Scientist: The target is an HTH luxR-type domain-containing protein from Enterobacterales: MLRVALVETSYVDAMGIYSCLKGIKVKCQLFDLCSQFISEQRLKPFDALIIEIVPFEYGLSGALDTLQLLKVSFPNLPVIVLTRSEDPYVLSRVMSYKTYTLLSKQEPLSVLREAIMHHLFSGAVVRSDAIRRFLEKSMGQDSVQITRSEERVMSCLQQGQSIGEIARRLKVSEKTISGHKRSAMRKLGLTNHANFCRYLVSHKAVLVGERT

The starting binder is a nanobody: EVQLVESGGGVVQPGGSLRLSCAASGFTFSEYAMYWYRQAAGIERELIAAISRGGNTLYVDSVKGRFTISRDNSENTMYLQMNSLRAEDTGLYYCARLRARPGEYVYLTDEDFSWGQGTLVTVSS

Backbone model:
Amino acid sequence: MLRVALVETSYVDAMGIYSCLKGIKVKCQLFDLCSQFISEQRLKPFDALIIEIVPFEYGLSGALDTLQLLKVSFPNLPVIVLTRSEDPYVLSRVMSYKTYTLLSKQEPLSVLREAIMHHLFSGAVVRSDAIRRFLEKSMGQDSVQITRSEERVMSCLQQGQSIGEIARRLKVSEKTISGHKRSAMRKLGLTNHANFCRYLVSHKAVLVGERT
Amino acid sequence: EVQLVESGGGVVQPGGSLRLSCAASGFTFSEYAMYWYRQAAGIERELIAAISRGGNTLYVDSVKGRFTISRDNSENTMYLQMNSLRAEDTGLYYCARLRARPGEYVYLTDEDFSWGQGTLVTVSS
Repeated sequence: MLRVALVETSYVDAMGIYSCLKGIKVKCQLFDLCSQFISEQRLKPFDALIIEIVPFEYGLSGALDTLQLLKVSFPNLPVIVLTRSEDPYVLSRVMSYKTYTLLSKQEPLSVLREAIMHHLFSGAVVRSDAIRRFLEKSMGQDSVQITRSEERVMSCLQQGQSIGEIARRLKVSEKTISGHKRSAMRKLGLTNHANFCRYLVSHKAVLVGERT
Repeated sequence: EVQLVESGGGVVQPGGSLRLSCAASGFTFSEYAMYWYRQAAGIERELIAAISRGGNTLYVDSVKGRFTISRDNSENTMYLQMNSLRAEDTGLYYCARLRARPGEYVYLTDEDFSWGQGTLVTVSS
């Protein structure tokens, strides 16, 4: 019988995932924190992990550090990121791990069950169709990858720093900072100021946590 | 080239039984999970049963307890035993294999699978 770990803070979402999995012979164990899962994984390994990464406790950087720790610590563990995030930047960063299945909670439960089963049974790295649609709306068809420099600039802007302050802090020209901002906005599909401001506000708590 | 050929469909009365077969060629059958999908008129294909390389099985709730998936790796054949058939089981039944190798990513669109041509099951009173 497969043992599946679930890292999820929403009880309602956790119950939906249990319902999604009931057609499979699995034992599912819920954890509020990934650290609790990691402790248990070392004692008695699970066959797979389903993890939500939002809301961010310690910023996007903290969530990505967690995913990186999982990849390093348990390289053969199937990991399924099942998220309510629709943010192309967040989604593209998760996709950079290449071996993690990435699913949107916006999909019907039957679609989620199918995707989870293909990962567990075929080893395929599945991305739900909603994920594809979110990425295509914001970027071209080839790639949605924010560079490290672009990420740093966006993080600083979300913290309220001006382009001039960022340029001084990073010891580069304001033109370079503006270029990174424009490139990040283009890659994220943020085509106007209002969408950019909504993006910054929606990630405000995440970025405060990244400075810990 | 990957080929999947379904057989065993037909017309049955409610409560009847059918056994579907999926003959596979063009790949190492034992290294792949295999899937049964069903398409009723006017509805998208839906996964109804799956069998892993190691013989672990999955069933959607609507067929659990009535349908049994199995595989014979020596004959490169997957089976679906369908018992206690109901009118809502009527449709085209497809066997499928995911085209991606382990570790490659997919969106699970129709182009991500190798499909058979389908075999028709009609349950009528």

Where do they meet?

Colleague: Numbering each chain sequentially, the site centers on the target helix bearing Glu114, Met117, His118 and Phe121. The nanobody's CDR1, CDR2 and framework cover it, while CDR3 also pairs backbone to backbone with the target loop from Gly123 to Arg127. Every structure and verdict on binding here comes from prediction, not measurement.

Scientist: The binder's Ala33 and Ser52 both rest against target Phe121. Are A33R and S52W tolerated together without loss of affinity?

Colleague: No, predicted affinity falls sharply. No reliable binding arrangement emerges; perhaps two bulky replacements leave too little room for Phe121.

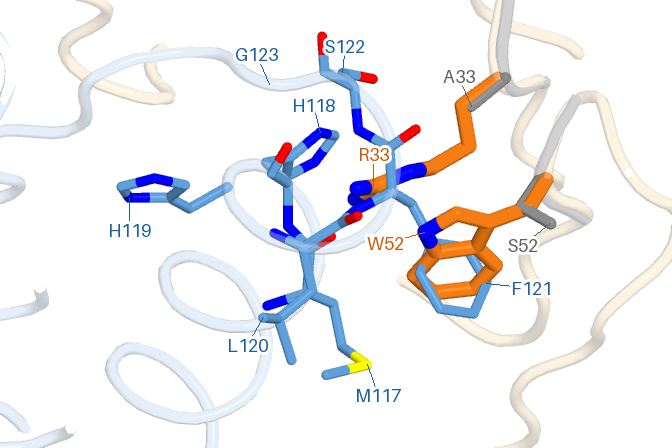
A33R and S52W overlaid on the earlier pose, with old side chains gray, new ones orange, and target residues including Phe121 blue. In every panel, a dashed line is a polar contact in that particular model; only those that persist from model to model count as bonds in the text.

Scientist: Binder Tyr35 hydrogen-bonds to target His118 and Ser122, Ile51 grazes Phe121, and Tyr107 meets Arg127 and Arg132. Does the Y35R, I51V, Y107W variant outperform the baseline, our best design so far?

Colleague: No, it is predicted to underperform badly. Its placement is uncertain, so contacts cannot identify the responsible mutation.

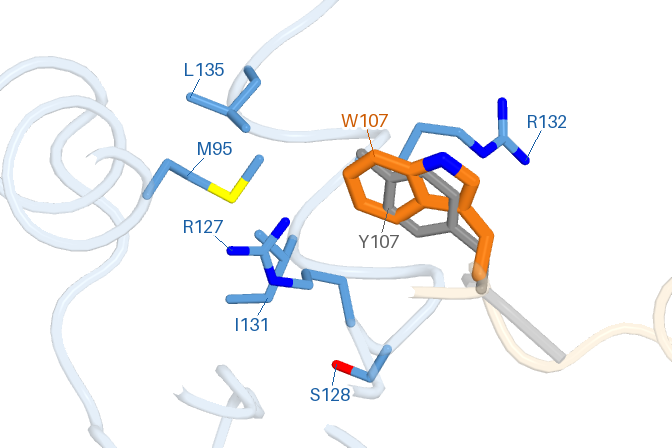
Y107W near target Met95, Arg127 and Arg132.

Scientist: Binder Pro102 skims target Ser122 and Gly123, and Tyr107 lies against those two arginines. Is P102R with Y107F deleterious to binding?

Colleague: Yes, it is predicted to be. Both replacements keep the same partners, so contacts don't explain the decline.

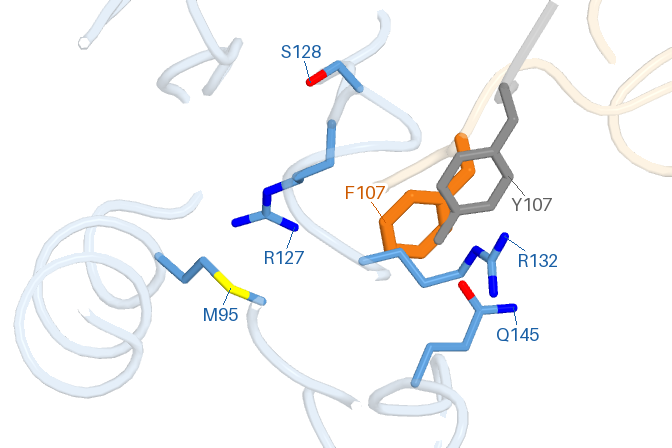
Y107F beside target Arg127 and Arg132.

Scientist: Binder Ser52 touches target Phe121, and Leu58 touches Ile24, Met117 and Phe121. Do S52D and L58F loosen the hold?

Colleague: No, the modelled hold is about the same, and the baseline stays. Asp52 still meets Phe121, while the larger Phe58 also reaches target Gly123's distant neighbor along the helix, Arg113, and the loop residue Gly23. Either those contacts add little or the aspartate offsets them.

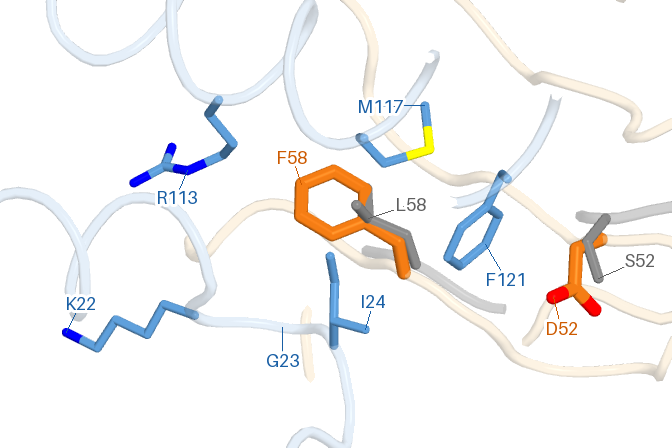
S52D and L58F with target Gly23, Arg113, Met117 and Phe121.

Scientist: Binder Val106 contacts target Val126 and makes backbone hydrogen bonds with Val125 and Arg127; Tyr107 meets Arg127 and Arg132. Is V106K with Y107W predicted to bind better?

Colleague: No, far worse, with no dependable pose. Lysine may suit the nonpolar Val126 poorly, though tryptophan's bulk could also be responsible.

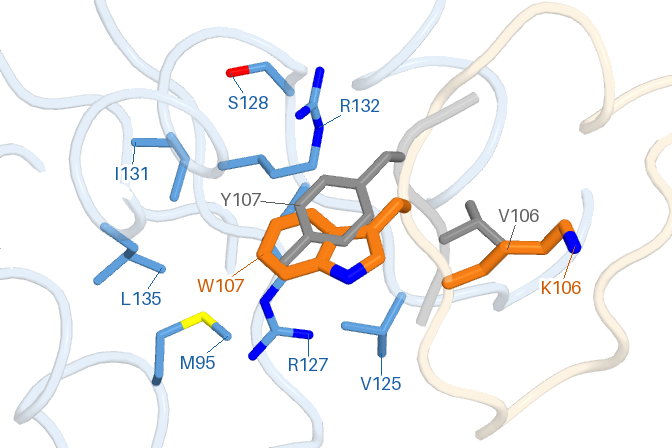
V106K and Y107W near target Val125, Arg127 and Arg132.

Scientist: Binder Pro102 brushes target Ser122 and Gly123, and Gly103 bonds to the latter's backbone. Are P102Q and G103L tolerated?

Colleague: No, computed affinity drops. Gln102 touches target Gly123 and Leu103 reaches Thr99, but the backbone bond disappears. Glycine's flexibility may be what permits that pairing.

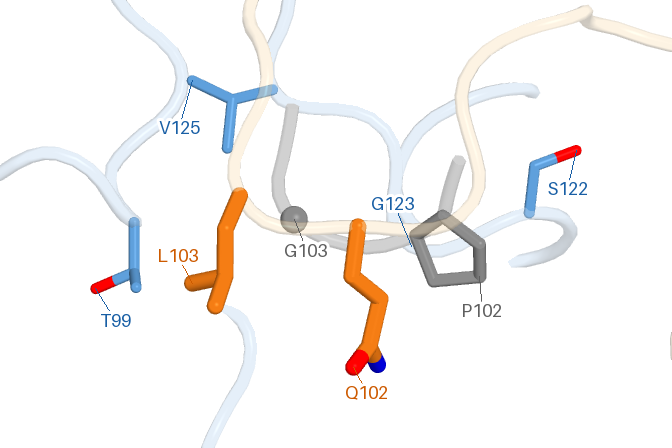
P102Q and G103L near target Thr99 and Gly123.

Scientist: Binder Leu58 sits against target Ile24, Met117 and Phe121, and Tyr105 against Val125 and Arg127. Does L58F with Y105E outperform the baseline?

Colleague: Yes, it is predicted to, and it becomes the baseline. Phe58 again adds target Gly23 and Arg113, while Glu105 gives up Val125 and forms a salt bridge with Arg127. Target Ser122 loses its hydrogen bond to binder Tyr35 but gains contact with Ala33. Since L58F was neutral alongside S52D, the charge pairing plausibly helps, though neither mutation is tested alone.

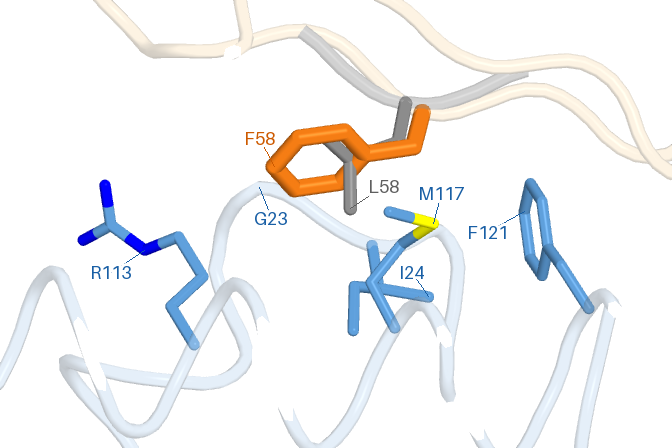
L58F among target Gly23, Ile24, Arg113, Met117 and Phe121.

Scientist: Binder Tyr35 now touches target Met117 and hydrogen-bonds to His118, which binder Phe113 also contacts. Is Y35F with F113G deleterious?

Colleague: Yes, severely, in the prediction. The nanobody cannot be placed with confidence. Removing both a hydroxyl and an aromatic ring may leave His118 poorly supported.

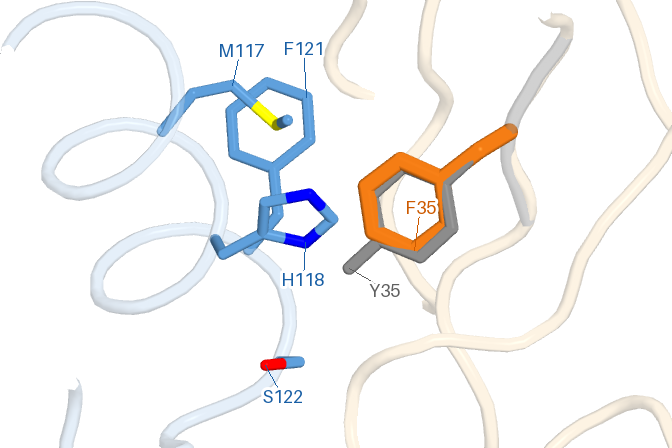
Y35F overlaid on the earlier pose, near target Met117 and His118.

Scientist: Binder Phe58 covers the patch around target Met117, Glu105 pairs with Arg127, and Tyr107 meets Arg127 and Arg132. Do F58L, E105F and Y107F weaken the hold?

Colleague: Yes, the expected hold is reduced. Phe105 touches target Lys98, Val125 and Arg127, and Phe107 adds Leu135. However, the salt bridge goes, Leu58 misses target Gly23 and Arg113, and binder Tyr35 and Ala50 leave Met117. Those losses probably outweigh the new packing.

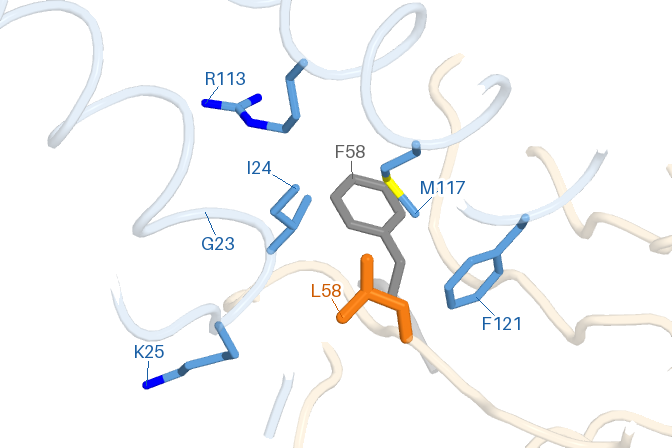
F58L near target Gly23, Arg113 and Met117.

Scientist: Binder Tyr35 engages target Met117 and His118, and Glu104 pairs with the backbone of Val125. Is Y35S with E104L predicted to bind better?

Colleague: No, much worse. There is no trustworthy pose to explain why, and leucine could in principle keep that backbone bond.

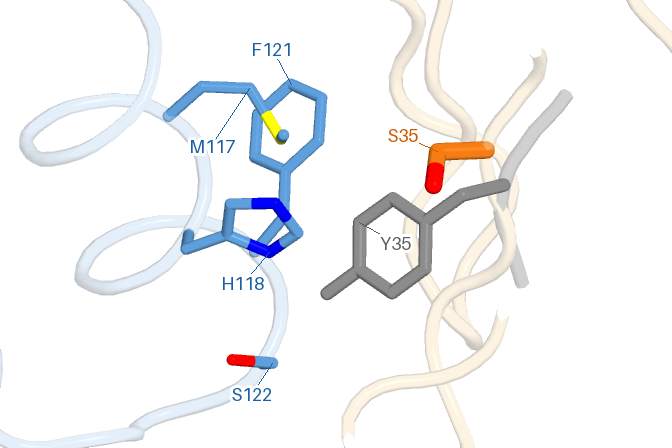
Y35S near target Met117 and His118.

Scientist: Binder Pro102 lightly touches target Ser122 and Gly123, while Phe113 leans on His118. Are P102T and F113S tolerated?

Colleague: No, the predicted loss of affinity is large. The arrangement is unresolved, but small, polar serine may be a poor substitute for a ring against histidine.

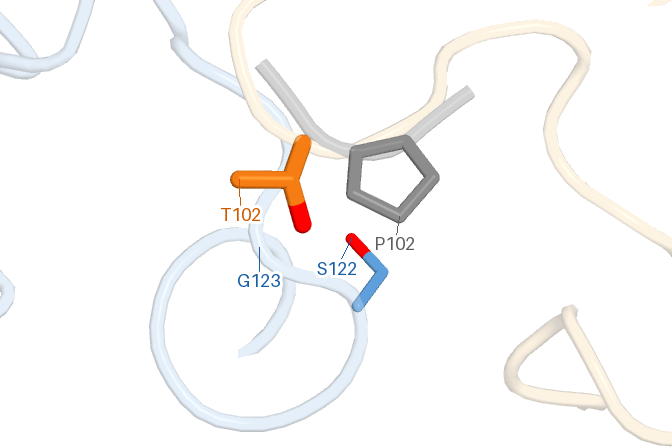
P102T beside target Ser122 and Gly123.

Scientist: Binder Tyr35 bonds to target His118, Ile51 grazes Phe121, and Tyr107 contacts Arg127 and Arg132. Does the Y35N, I51V, Y107L variant outperform the baseline?

Colleague: Yes, its computed binding is better, and all three mutations carry forward. Asn35 only brushes target Met117 and His118, without the hydrogen bond; Val51 still grazes Phe121; Leu107 keeps only Arg127. Binder Ala33 also leaves target Ser122. These thinner contacts don't explain the gain, but they suggest Tyr35's hydrogen bond is dispensable here.

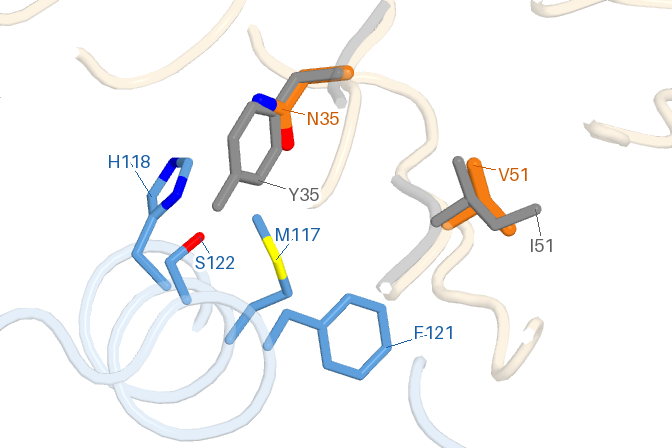
Y35N and I51V near target Met117, His118 and Phe121.

Scientist: Binder Ser52 meets target Phe121, while Leu98 and Phe113 both touch His118. Are S52G, L98W and F113M deleterious together?

Colleague: Yes, predicted binding suffers greatly. No convincing pose remains, possibly because reshaping two partners of His118 spoils the fit.

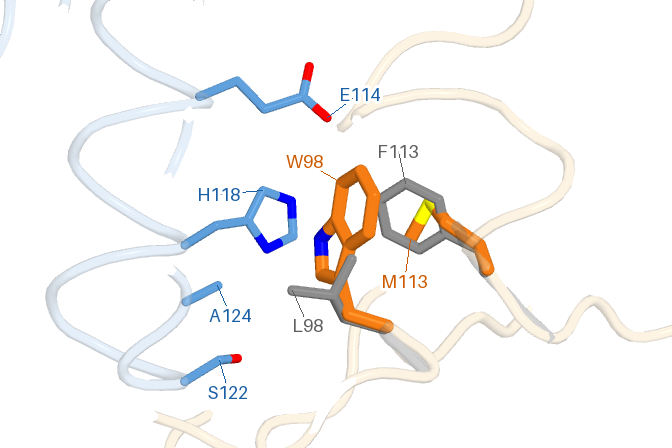
L98W and F113M overlaid on the earlier pose, around target His118.

Scientist: Binder Phe58 covers the target's Met117 patch, Val106 meets Val126, and Phe113 meets His118. Do F58I, V106Y and F113Y reduce the hold?

Colleague: Yes, the modelled hold is far weaker, and the new contacts are uncertain. Reduced reach at binder position 58 or crowding by either tyrosine could contribute.

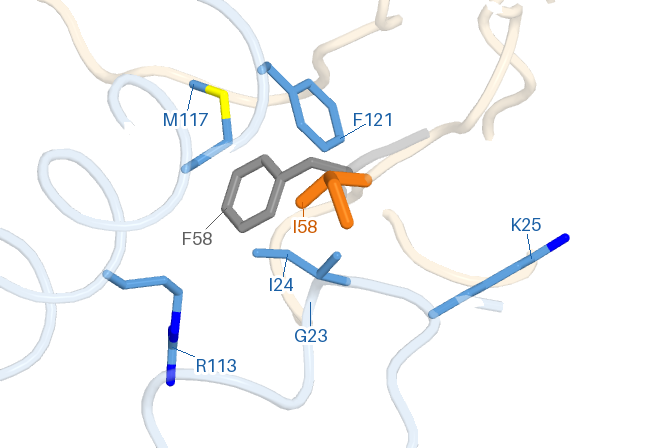
F58I overlaid on the earlier pose, near target Ile24, Met117 and Phe121.

Scientist: Binder Ala50 nestles against target Met117 and Phe121, and Phe113 against His118. Is A50V with F113I predicted to be the better binder?

Colleague: No, far worse, without a settled pose. Valine may crowd the helix, or isoleucine may fail to replace the flat ring.

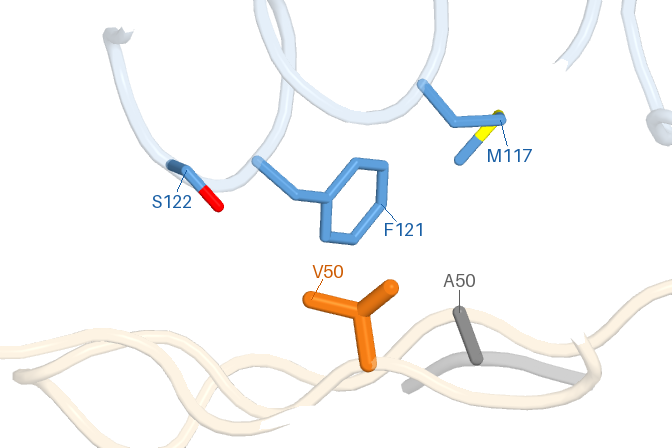
A50V beside target Met117 and Phe121.

Scientist: Which design is best overall?

Colleague: The one carrying Y35N, I51V, L58F, Y105E and Y107L: EVQLVESGGGVVQPGGSLRLSCAASGFTFSEYAMNWYRQAAGIERELIAAVSRGGNTFYVDSVKGRFTISRDNSENTMYLQMNSLRAEDTGLYYCARLRARPGEEVLLTDEDFSWGQGTLVTVSS

It is predicted to bind far better than the start, with moderate confidence in its interface.

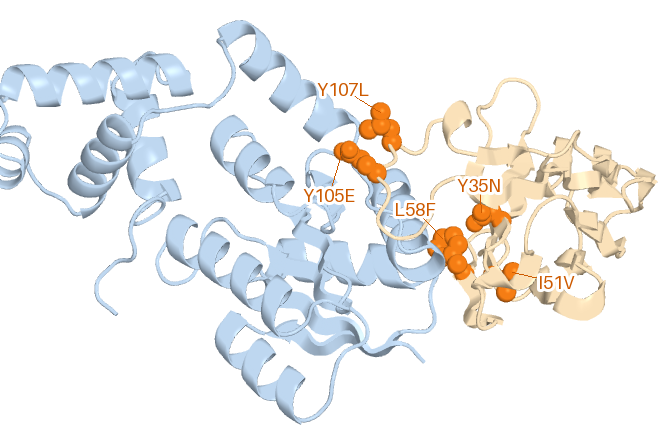
The final complex, with the target pale blue, the binder pale orange and mutated side chains as orange spheres.

Scientist: What does this target want from a binder?

Colleague: The predictions favor close coverage of its helix: aromatic Phe58 across the target's Ile24, Met117 and Phe121, with compact binder residues at 33, 50 and 52. Binder Leu98, Leu108 and Phe113 surround target His118, while Tyr37 hydrogen-bonds to it and Glu114, though Tyr37 and Leu108 are never varied.

Along the target loop, they favor backbone pairing through binder Gly103, Glu104 and Val106, with an acidic residue at 105 facing target Arg127. Binder Asn35, Val51 and Leu107 are favored as a set.

They argue against adding bulk at binder positions 33, 50 and 52, replacing Gly103, Val106 or Phe113, and putting tryptophan at 107. Each warning is an inference, because those mutations always come with others.